# Fitting an antibody to an AlpA family phage regulatory protein

The binder, an antibody Fv, covered a helix and neighbouring loops of an AlpA family phage regulatory protein from Xanthomonadaceae. This surface mixed hydrophobic and polar side chains with several acidic ones. All structures and binding effects described here were computed, not measured.

Target sequence: MSSIPANNWALHSYPTDGSRTYPPDTMLRLNQVCEITGKKKSSLYKAIADGEFPEPKKIGKRAVAWSANVVFQWVAERPSAR

Starting binder: VH: EVQLLESGGGLVQPGGSLRLSCAVSGITVSKNNMNWVRQAPGKGLEWIGIIYSLGFSYYATWAKGRFTISRDNSKNTVYLQMNSLRAEDTAVYYCARLHVGYYPRGEESLWGQGTLVTVSS VL: DIQMTQSPSSVSASVGDRVTITCQSSPSAKGIRLSWYQQKPGKAPKLLIYEASNLESGVPSRFSGSGSGTDFTLTISSLQPEDFATYYCGGYRRANFRYTFGGGTKVEIK

Backbone model:
Amino acid sequence: MSSIPANNWALHSYPTDGSRTYPPDTMLRLNQVCEITGKKKSSLYKAIADGEFPEPKKIGKRAVAWSANVVFQWVAERPSAR
Amino acid sequence: EVQLLESGGGLVQPGGSLRLSCAVSGITVSKNNMNWVRQAPGKGLEWIGIIYSLGFSYYATWAKGRFTISRDNSKNTVYLQMNSLRAEDTAVYYCARLHVGYYPRGEESLWGQGTLVTVSS
Amino acid sequence: DIQMTQSPSSVSASVGDRVTITCQSSPSAKGIRLSWYQQKPGKAPKLLIYEASNLESGVPSRFSGSGSGTDFTLTISSLQPEDFATYYCGGYRRANFRYTFGGGTKVEIK
């Protein structure tokens, strides 16, 4: 029997600033994204509207989420303050 | 000095497969966003896809499903796997670092010399 | 995918002329990071302008970029013989992690 394809989430974990490690394709809900990015909900949605933060994916009729990939890549791309 | 060296191009029959390599020196591929771009003879530039520093990839809609970008960090090398090749895939293929993420200076655009892929019976 | 519409497709001009090339995104979207590239025959592209208006190091000041939102312009204020080339815009939108090139503009020197 063919095995479940080797999803590399266990071999690929994102460094975080003291937060838990997430597999790359983990779907994150709004509160998790706000915690990871340090943004309040209103600031997050403003950034989305401005094209500066990834748009969420629909995961249900009234539910949205982001893949951990895109959230942590956004974090990694933050410029230094100076 | 930074160099991007593409290799693995050549003649391939329609329906065939080919893997291109981009050997990188002077920068670390796992700390950079690396792109594949192609240019058919006499035509414009066409973005294929990107592998981000964190290891995930995004593709142009036309490339998704047939083309896969991967890398081997221990060899500092990026790959482009091309499957189900067609005549319209004939092009020079470039490995590149484009201005797509955070780069503190504009000098971040880097291109290889390209490798020719010809898809013909 | 973002579409980048570039015009004109070609232009013939004399040394000293002002040349203007435009690039328009479709669909209209905020957050486009626009670059301009120069490509000479047989060579890989060279970055001229990044983030719409910032001149890349070593690029002559006769090149300039402007625009925001969906409409962007590359200007060569006084065309020189070495400016014979094809020019491309490239648009990156951080919100969807994809890149698109415009169709190119061939600048021919009379």

Numbering runs sequentially along each chain. Binder residues are marked VH or VL, and unmarked residues belong to the target. Each step was made on, and compared with, the best design so far, called the current lead.

## 1. VH Leu54→Tyr

VH Leu54, in CDR-H2, lay against Tyr14, Phe72 and Gln73. With tyrosine there, computed binding dropped sharply, and the starting design remained the lead. No reliable pose emerged, but the larger, polar-tipped ring may have been too much for this partly aromatic patch.

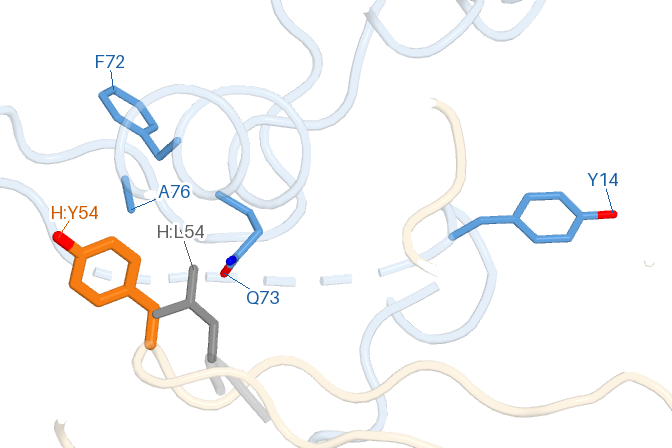
VH Leu54→Tyr near Tyr14, Phe72, Gln73 and Ala76, with the old side chain gray, the new one orange and target residues blue. These views use one predicted model apiece and draw its polar contacts as dashes; the discussion ignores those that don't recur across predictions.

## 2. VH Tyr52→Glu

The ring of VH Tyr52, also in CDR-H2, rested on Gln73. Glutamate weakened the modelled interaction and was dropped. The variant could not be placed confidently. Giving up a flat packing surface and adding negative charge near Glu77 were both plausible costs.

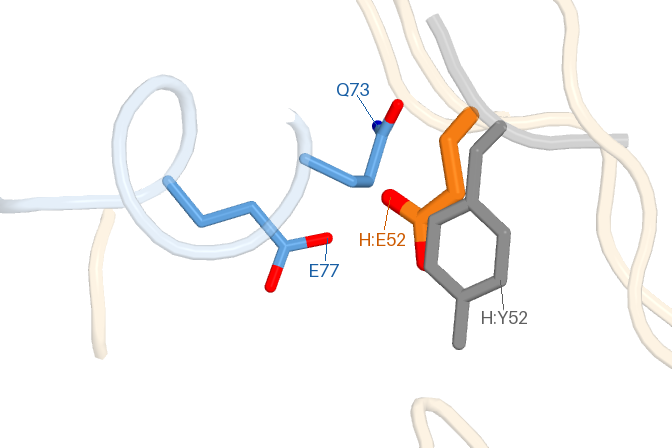
VH Tyr52→Glu beside Gln73 and Glu77.

## 3. VH Tyr58→Asn

VH Tyr58 of CDR-H2 touched Val70. Computed binding went up with asparagine, and this variant became the current lead.

VH Asn58 made no lasting target contact, but the binder shifted. VL Tyr92 now packed against and hydrogen-bonded to Glu77, and VL Phe97 reached Gln73. Lost were the VH Phe56 contact with Val70, the VL Gly31 backbone bond to Asp50 and the VL Arg93 salt bridge to Glu55. Removing the ring probably let CDR-L3 settle against the helix.

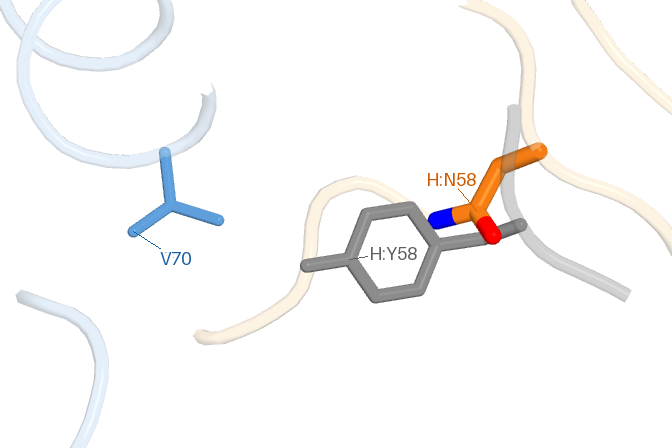
VH Tyr58→Asn beside Val70.

## 4. VL Gly31→Ser

VL Gly31, in CDR-L1, grazed Asp50, Gly51 and Glu52. Serine made the modelled interaction much weaker and was discarded. With no dependable pose, the cause was uncertain; the loop may have needed glycine's small size or backbone freedom.

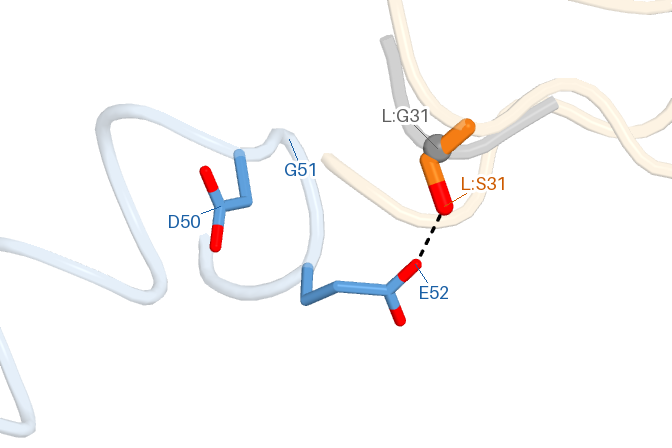
VL Gly31→Ser near Asp50, Gly51 and Glu52.

## 5. VH Leu54→Ile, VH Phe56→Tyr and VL Phe97→Tyr

In the current lead, VH Leu54 touched Tyr14 and Phe72, and VH Phe56 touched Asn69 and Gln73. VL Phe97, in CDR-L3, lay across Pro54, Val70, Gln73, Trp74 and Glu77. Together the substitutions raised computed binding, and all were kept.

In a shifted pose, VL Tyr97 retained most of that packing and hydrogen-bonded to the backbone of Val70 and Trp74. VH Ile54 met Tyr14 and Gln73 and formed a backbone hydrogen bond to His12, while VH Tyr56 kept its predecessor's partners. VL Arg94 was no longer close to the like-charged Arg78. Any of these could have helped, so no single substitution could be credited.

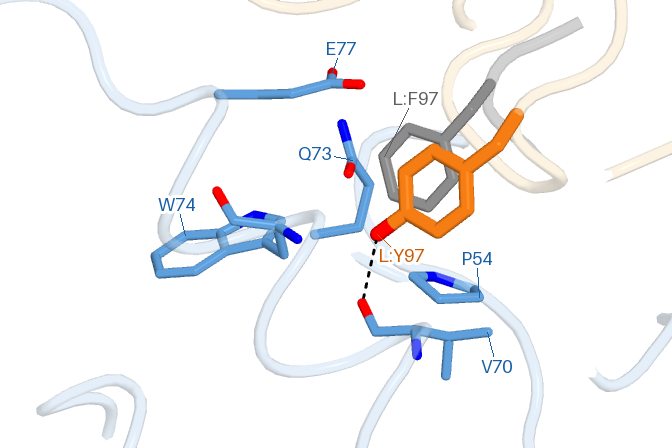
VL Phe97→Tyr among Pro54, Val70, Gln73, Trp74 and Glu77.

## 6. VH Tyr52→Phe

VH Tyr52 still rested on Gln73. Removing its hydroxyl strengthened the modelled interaction, giving a new lead. VH Phe52 packed on the same residue, and the VH Ile54 bond to His12 disappeared. These contacts did not explain the gain, though the hydroxyl may have been costly to bury.

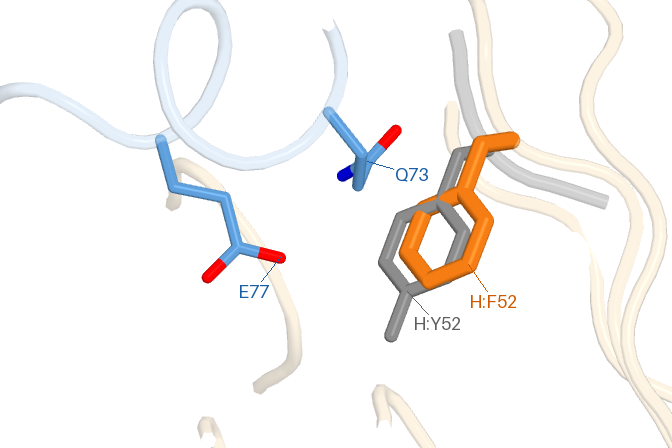
VH Tyr52→Phe beside Gln73 and Glu77.

## 7. VH Gly55→Val, VL Lys30→His and VL Ala95→Val

VH Gly55 (CDR-H2) brushed Asn8, and VL Lys30 (CDR-L1) touched Asp50. VL Ala95 (CDR-L3) sat against Gly51, with a hydrogen bond between their backbones. Computed binding fell steeply, so the lead stood.

VH Val55 had no stable partner, and VL His30 stayed by Asp50. VL Val95 still touched Gly51 but lost the backbone bond as the pose moved. New salt bridges, from VL Arg33 to Glu52 and VL Arg94 to Glu77, did not compensate. Crowding at Gly51 or reduced positive charge near Asp50 may have contributed.

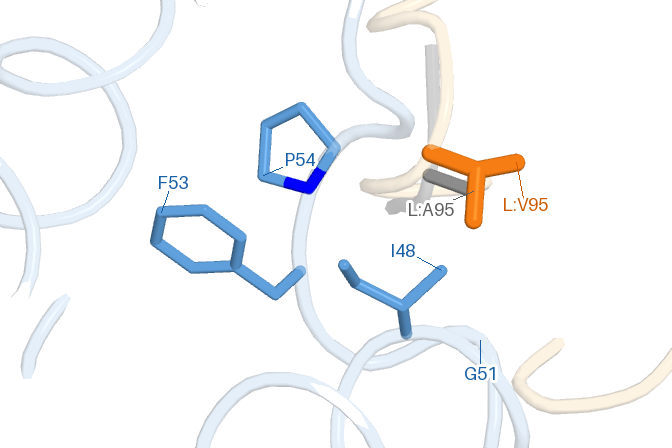
VL Ala95→Val near Ile48, Gly51, Phe53 and Pro54.

## 8. VH Gly55→Val, VH Tyr59→Arg and VL Ala95→Leu

VH Gly55 and VH Tyr59 only skimmed Asn8 and Asn7 respectively, while VL Ala95 held Gly51. The modelled interaction became far weaker, and the set was rejected.

VH Val55 grazed Ala6, and VH Arg59 found no steady partner. VL Leu95 touched Gly51 and Glu55, again without the backbone bond. The shift took VL Tyr97 off Glu77; VL Arg94 gained a salt bridge there but approached Arg78. Bulk at VL 95 was a suspect, although this step and the last also shared VH Val55.

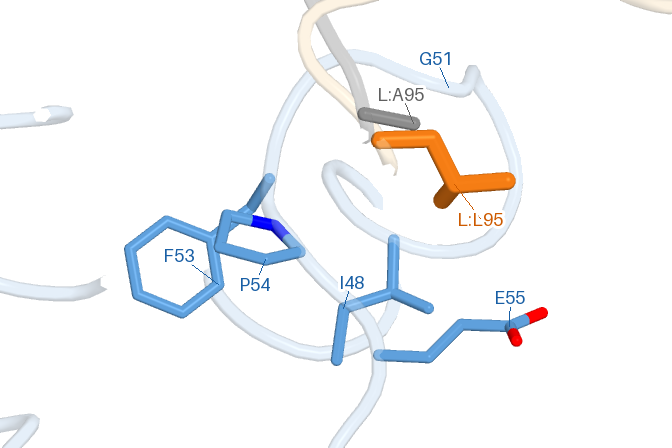
VL Ala95→Leu near Gly51, Phe53, Pro54 and Glu55.

## 9. VH Gly55→Met, VH Tyr56→Phe and VH Ser57→Gly

Along CDR-H2, VH Gly55 brushed Asn8, VH Tyr56 lay on Asn69 and Gln73, and VH Ser57 hydrogen-bonded to Asn7. Computed binding was essentially unchanged, and the lead was retained.

VH Met55 grazed His12, VH Phe56 preserved the packing, and VH Gly57 lost the bond to Asn7. Unless the effects cancelled, neither hydroxyl mattered much, and VH 55 could accept a side chain.

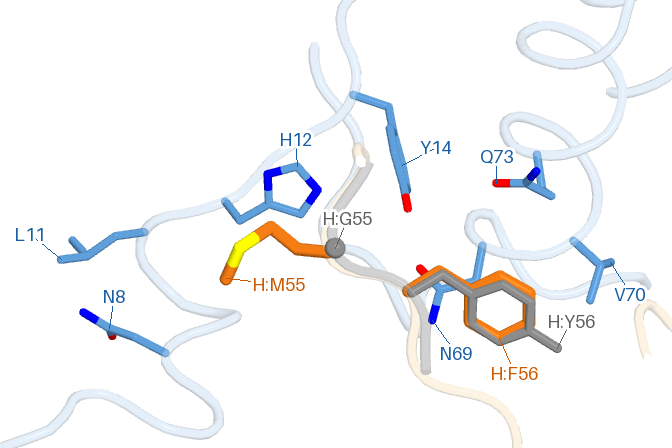
VH Tyr56→Phe and VH Gly55→Met near Asn8, His12, Asn69 and Gln73.

## 10. VL Tyr92→Asp

VL Tyr92, in CDR-L3, both packed against and hydrogen-bonded to Glu77. Aspartate brought a large fall in computed binding and was not kept.

VL Asp92 had no sustained target contact. The binder moved, separating VL Ala95 from Gly51 and VH Tyr56 from Gln73; the latter met Tyr22 and Pro24 instead. A short acid probably could not replace the ring and its hydrogen-bond donor, and may have repelled Glu77.

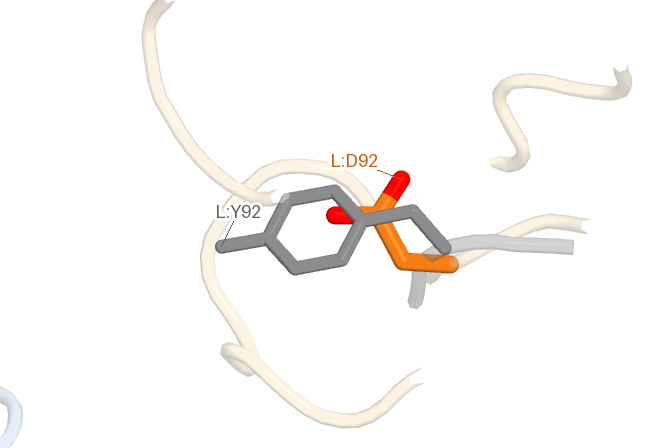
VL Tyr92→Asp, with the old binder laid onto the new pose and no target residue near enough to draw.

## 11. VH Gly55→Ala, VL Gly31→Phe and VL Arg94→Phe

VH Gly55 lightly touched Asn8, VL Gly31 skimmed Asp50 through Glu52, and VL Arg94 of CDR-L3 formed a salt bridge with Glu52. The result was a much weaker modelled interaction, leaving the lead in place.

VH Ala55 brushed Asn7 and His12, and VH Ile54 regained its bond to His12. VL Phe31 lay against Gly51 and Glu52, and VL Phe94 against Glu77, with the salt bridge gone. Greasy rings probably suited this acidic surface poorly, though their separate effects were unknown.

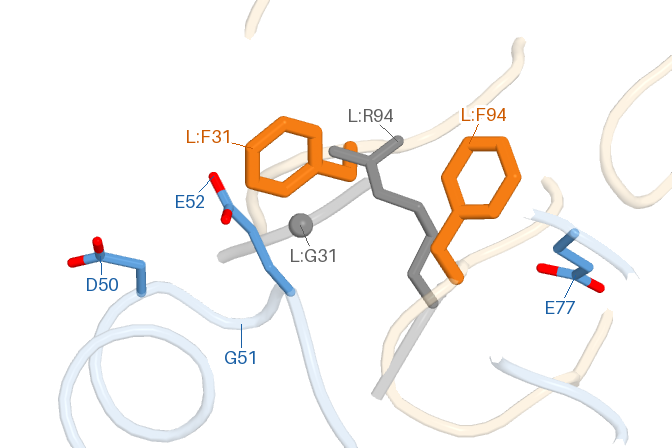
VL Gly31→Phe and VL Arg94→Phe near Asp50, Gly51, Glu52 and Glu77.

## 12. VH Gly101→Thr

VH Gly101, in CDR-H3, made only glancing contact with Glu77. Computed binding held about level with threonine, which was not adopted. The contact stayed marginal, suggesting spare room but little to grip. The VH Ile54 bond to His12 returned without evident benefit.

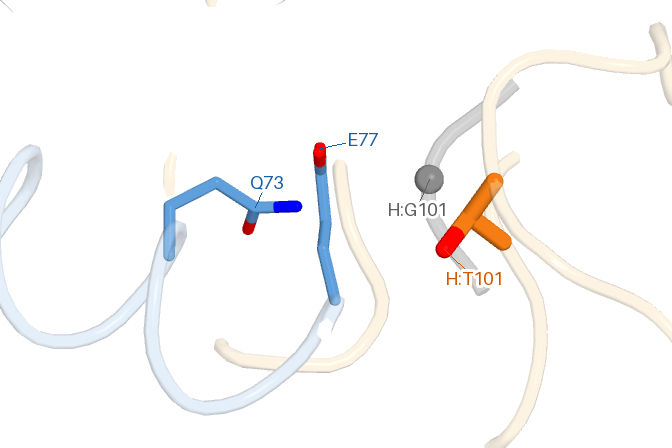
VH Gly101→Thr near Gln73 and Glu77.

## 13. VH Phe52→Asn, VH Gly55→Asn and VL Ala95→Phe

VH Phe52 rested on Gln73, VH Gly55 brushed Asn8, and VL Ala95 fitted against Gly51. This combination greatly weakened the modelled interaction and was set aside. No trustworthy pose was found. Losing the ring at VH 52 and crowding VL 95 were both possible causes.

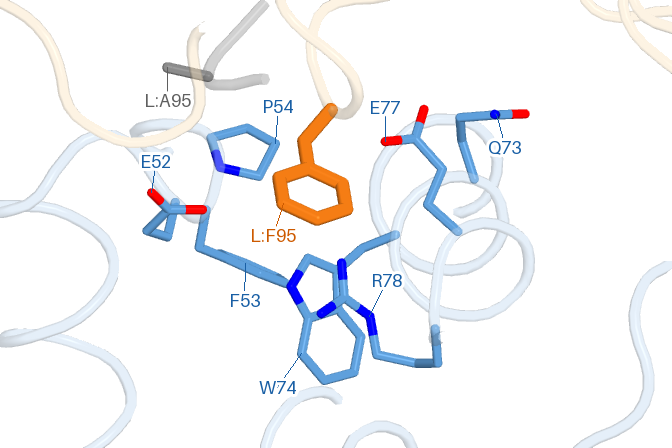
VL Ala95→Phe, laid onto the earlier design's pose, near Glu52, Phe53, Pro54, Trp74 and Glu77.

## 14. VH Tyr56→Ala

VH Tyr56 spanned Asn69 and Gln73. Computed binding went down with alanine, so tyrosine stayed. In an altered pose, VH Ala56 touched Met1 and Asn69 but no longer Gln73. Since phenylalanine had kept both helix contacts, the ring seemed to be what mattered.

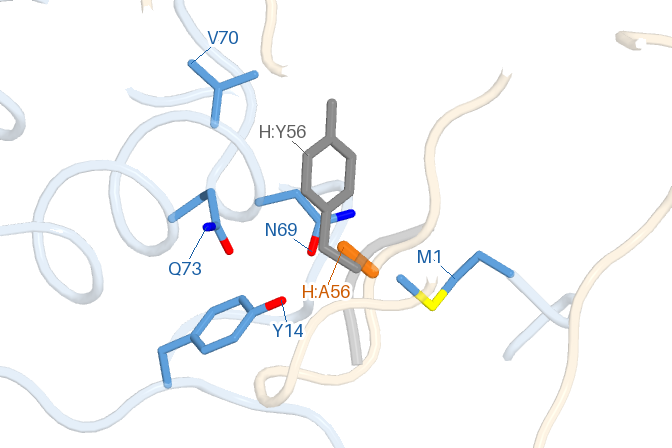
VH Tyr56→Ala near Met1, Asn69, Val70 and Gln73.

## 15. VL Lys30→Glu

VL Lys30 lay against Asp50. Reversing its charge left the modelled interaction far weaker, and lysine was retained. VL Glu30 still touched Asp50 in a shifted pose, so repulsion between the acids was the likely cause.

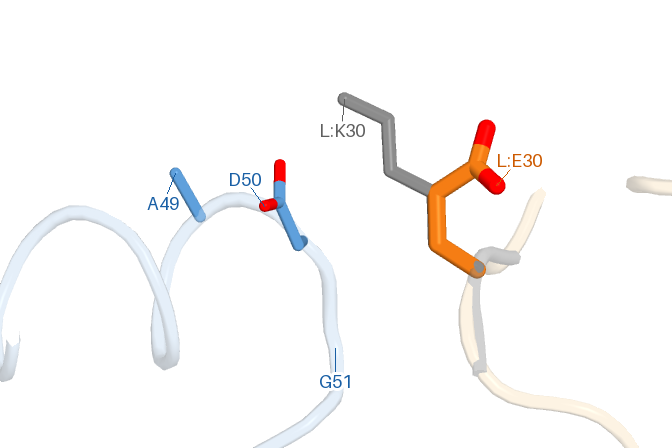
VL Lys30→Glu beside Ala49, Asp50 and Gly51.

## 16. VH Ile51→His, VH Phe52→His and VH Gly55→Asn

In CDR-H2, VH Ile51 and VH Gly55 skimmed Asn7 and Asn8 respectively, and VH Phe52 packed on Gln73. Computed binding declined, and the lead was unchanged.

VH His51 had no consistent contact. VH His52 kept the packing and added a hydrogen bond to Gln73, while VH Asn55 bonded to His12. The shifted pose also brought VL Arg94 near Arg78. The new bonds perhaps failed to repay that repulsion and the cost of removing water from polar groups.

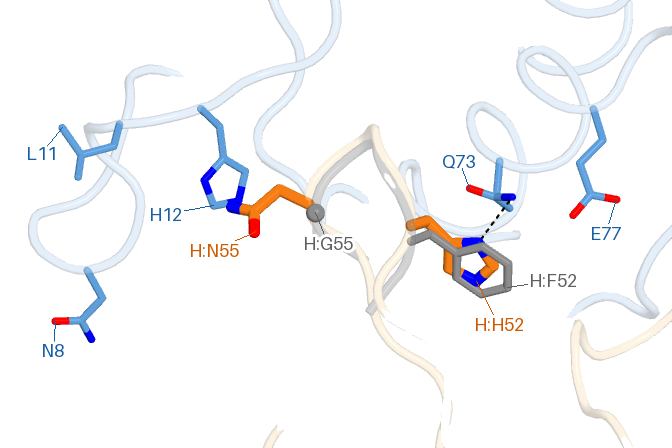
VH Phe52→His and VH Gly55→Asn near Asn8, His12, Gln73 and Glu77.

## 17. VH Asn33→Thr, VH Phe52→Tyr and VL Tyr97→Ser

VH Asn33, in CDR-H1, had no steady target partner, and VH Phe52 touched Gln73. VL Tyr97 covered Pro54, Val70, Gln73 and Glu77 and hydrogen-bonded to the helix backbone. The modelled interaction weakened drastically, and the substitutions were rejected.

The pose was unresolved. Earlier leads had carried VH Tyr52, so losing the broad VL Tyr97 contact seemed the likeliest cause, though it was not tested alone.

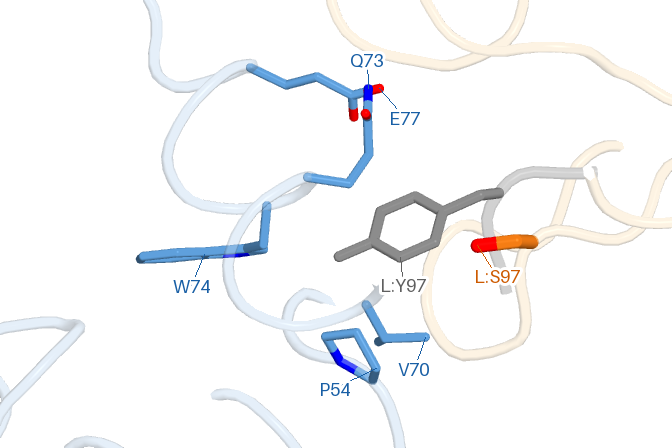
VL Tyr97→Ser among Pro54, Val70, Gln73, Trp74 and Glu77.

## The final design

The best design came from step 6 and carried VH Tyr52→Phe, VH Leu54→Ile, VH Phe56→Tyr, VH Tyr58→Asn and VL Phe97→Tyr. Its computed binding was far stronger than that of the starting design, and its interface was predicted with confidence.

Final binder: VH: EVQLLESGGGLVQPGGSLRLSCAVSGITVSKNNMNWVRQAPGKGLEWIGIIFSIGYSNYATWAKGRFTISRDNSKNTVYLQMNSLRAEDTAVYYCARLHVGYYPRGEESLWGQGTLVTVSS VL: DIQMTQSPSSVSASVGDRVTITCQSSPSAKGIRLSWYQQKPGKAPKLLIYEASNLESGVPSRFSGSGSGTDFTLTISSLQPEDFATYYCGGYRRANYRYTFGGGTKVEIK

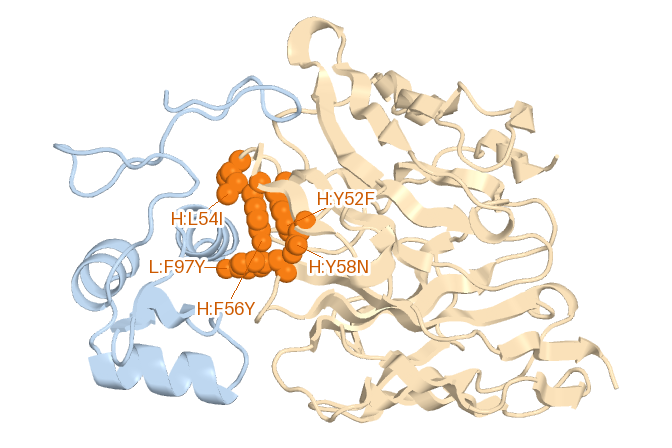
The final complex, with the target pale blue, the binder pale orange and side chains that differ from the start as orange spheres.

## What the predictions favored

On the target's helix, the predictions favored rings around Gln73: phenylalanine at VH 52, tyrosine or phenylalanine at VH 56, and tyrosine at VL 97, which also reached Pro54 and the helix backbone. VL Tyr92 supplied packing and a hydrogen bond to Glu77. VH 54 suited an aliphatic side chain, isoleucine or leucine, against Tyr14 and Phe72, and VH 58 did better with asparagine than tyrosine.

Near Asp50, Gly51 and Glu52, the favored design kept positive charge at VL Lys30 and VL Arg94, and small residues at VL Gly31 and VL Ala95. The evidence for VL 94 and VL 95 came only from combined substitutions.

The predictions argued against acids at VH 52, VL 30 or VL 92, tyrosine at VH 54, added bulk beside Gly51, and replacing the rings on the helix with small side chains.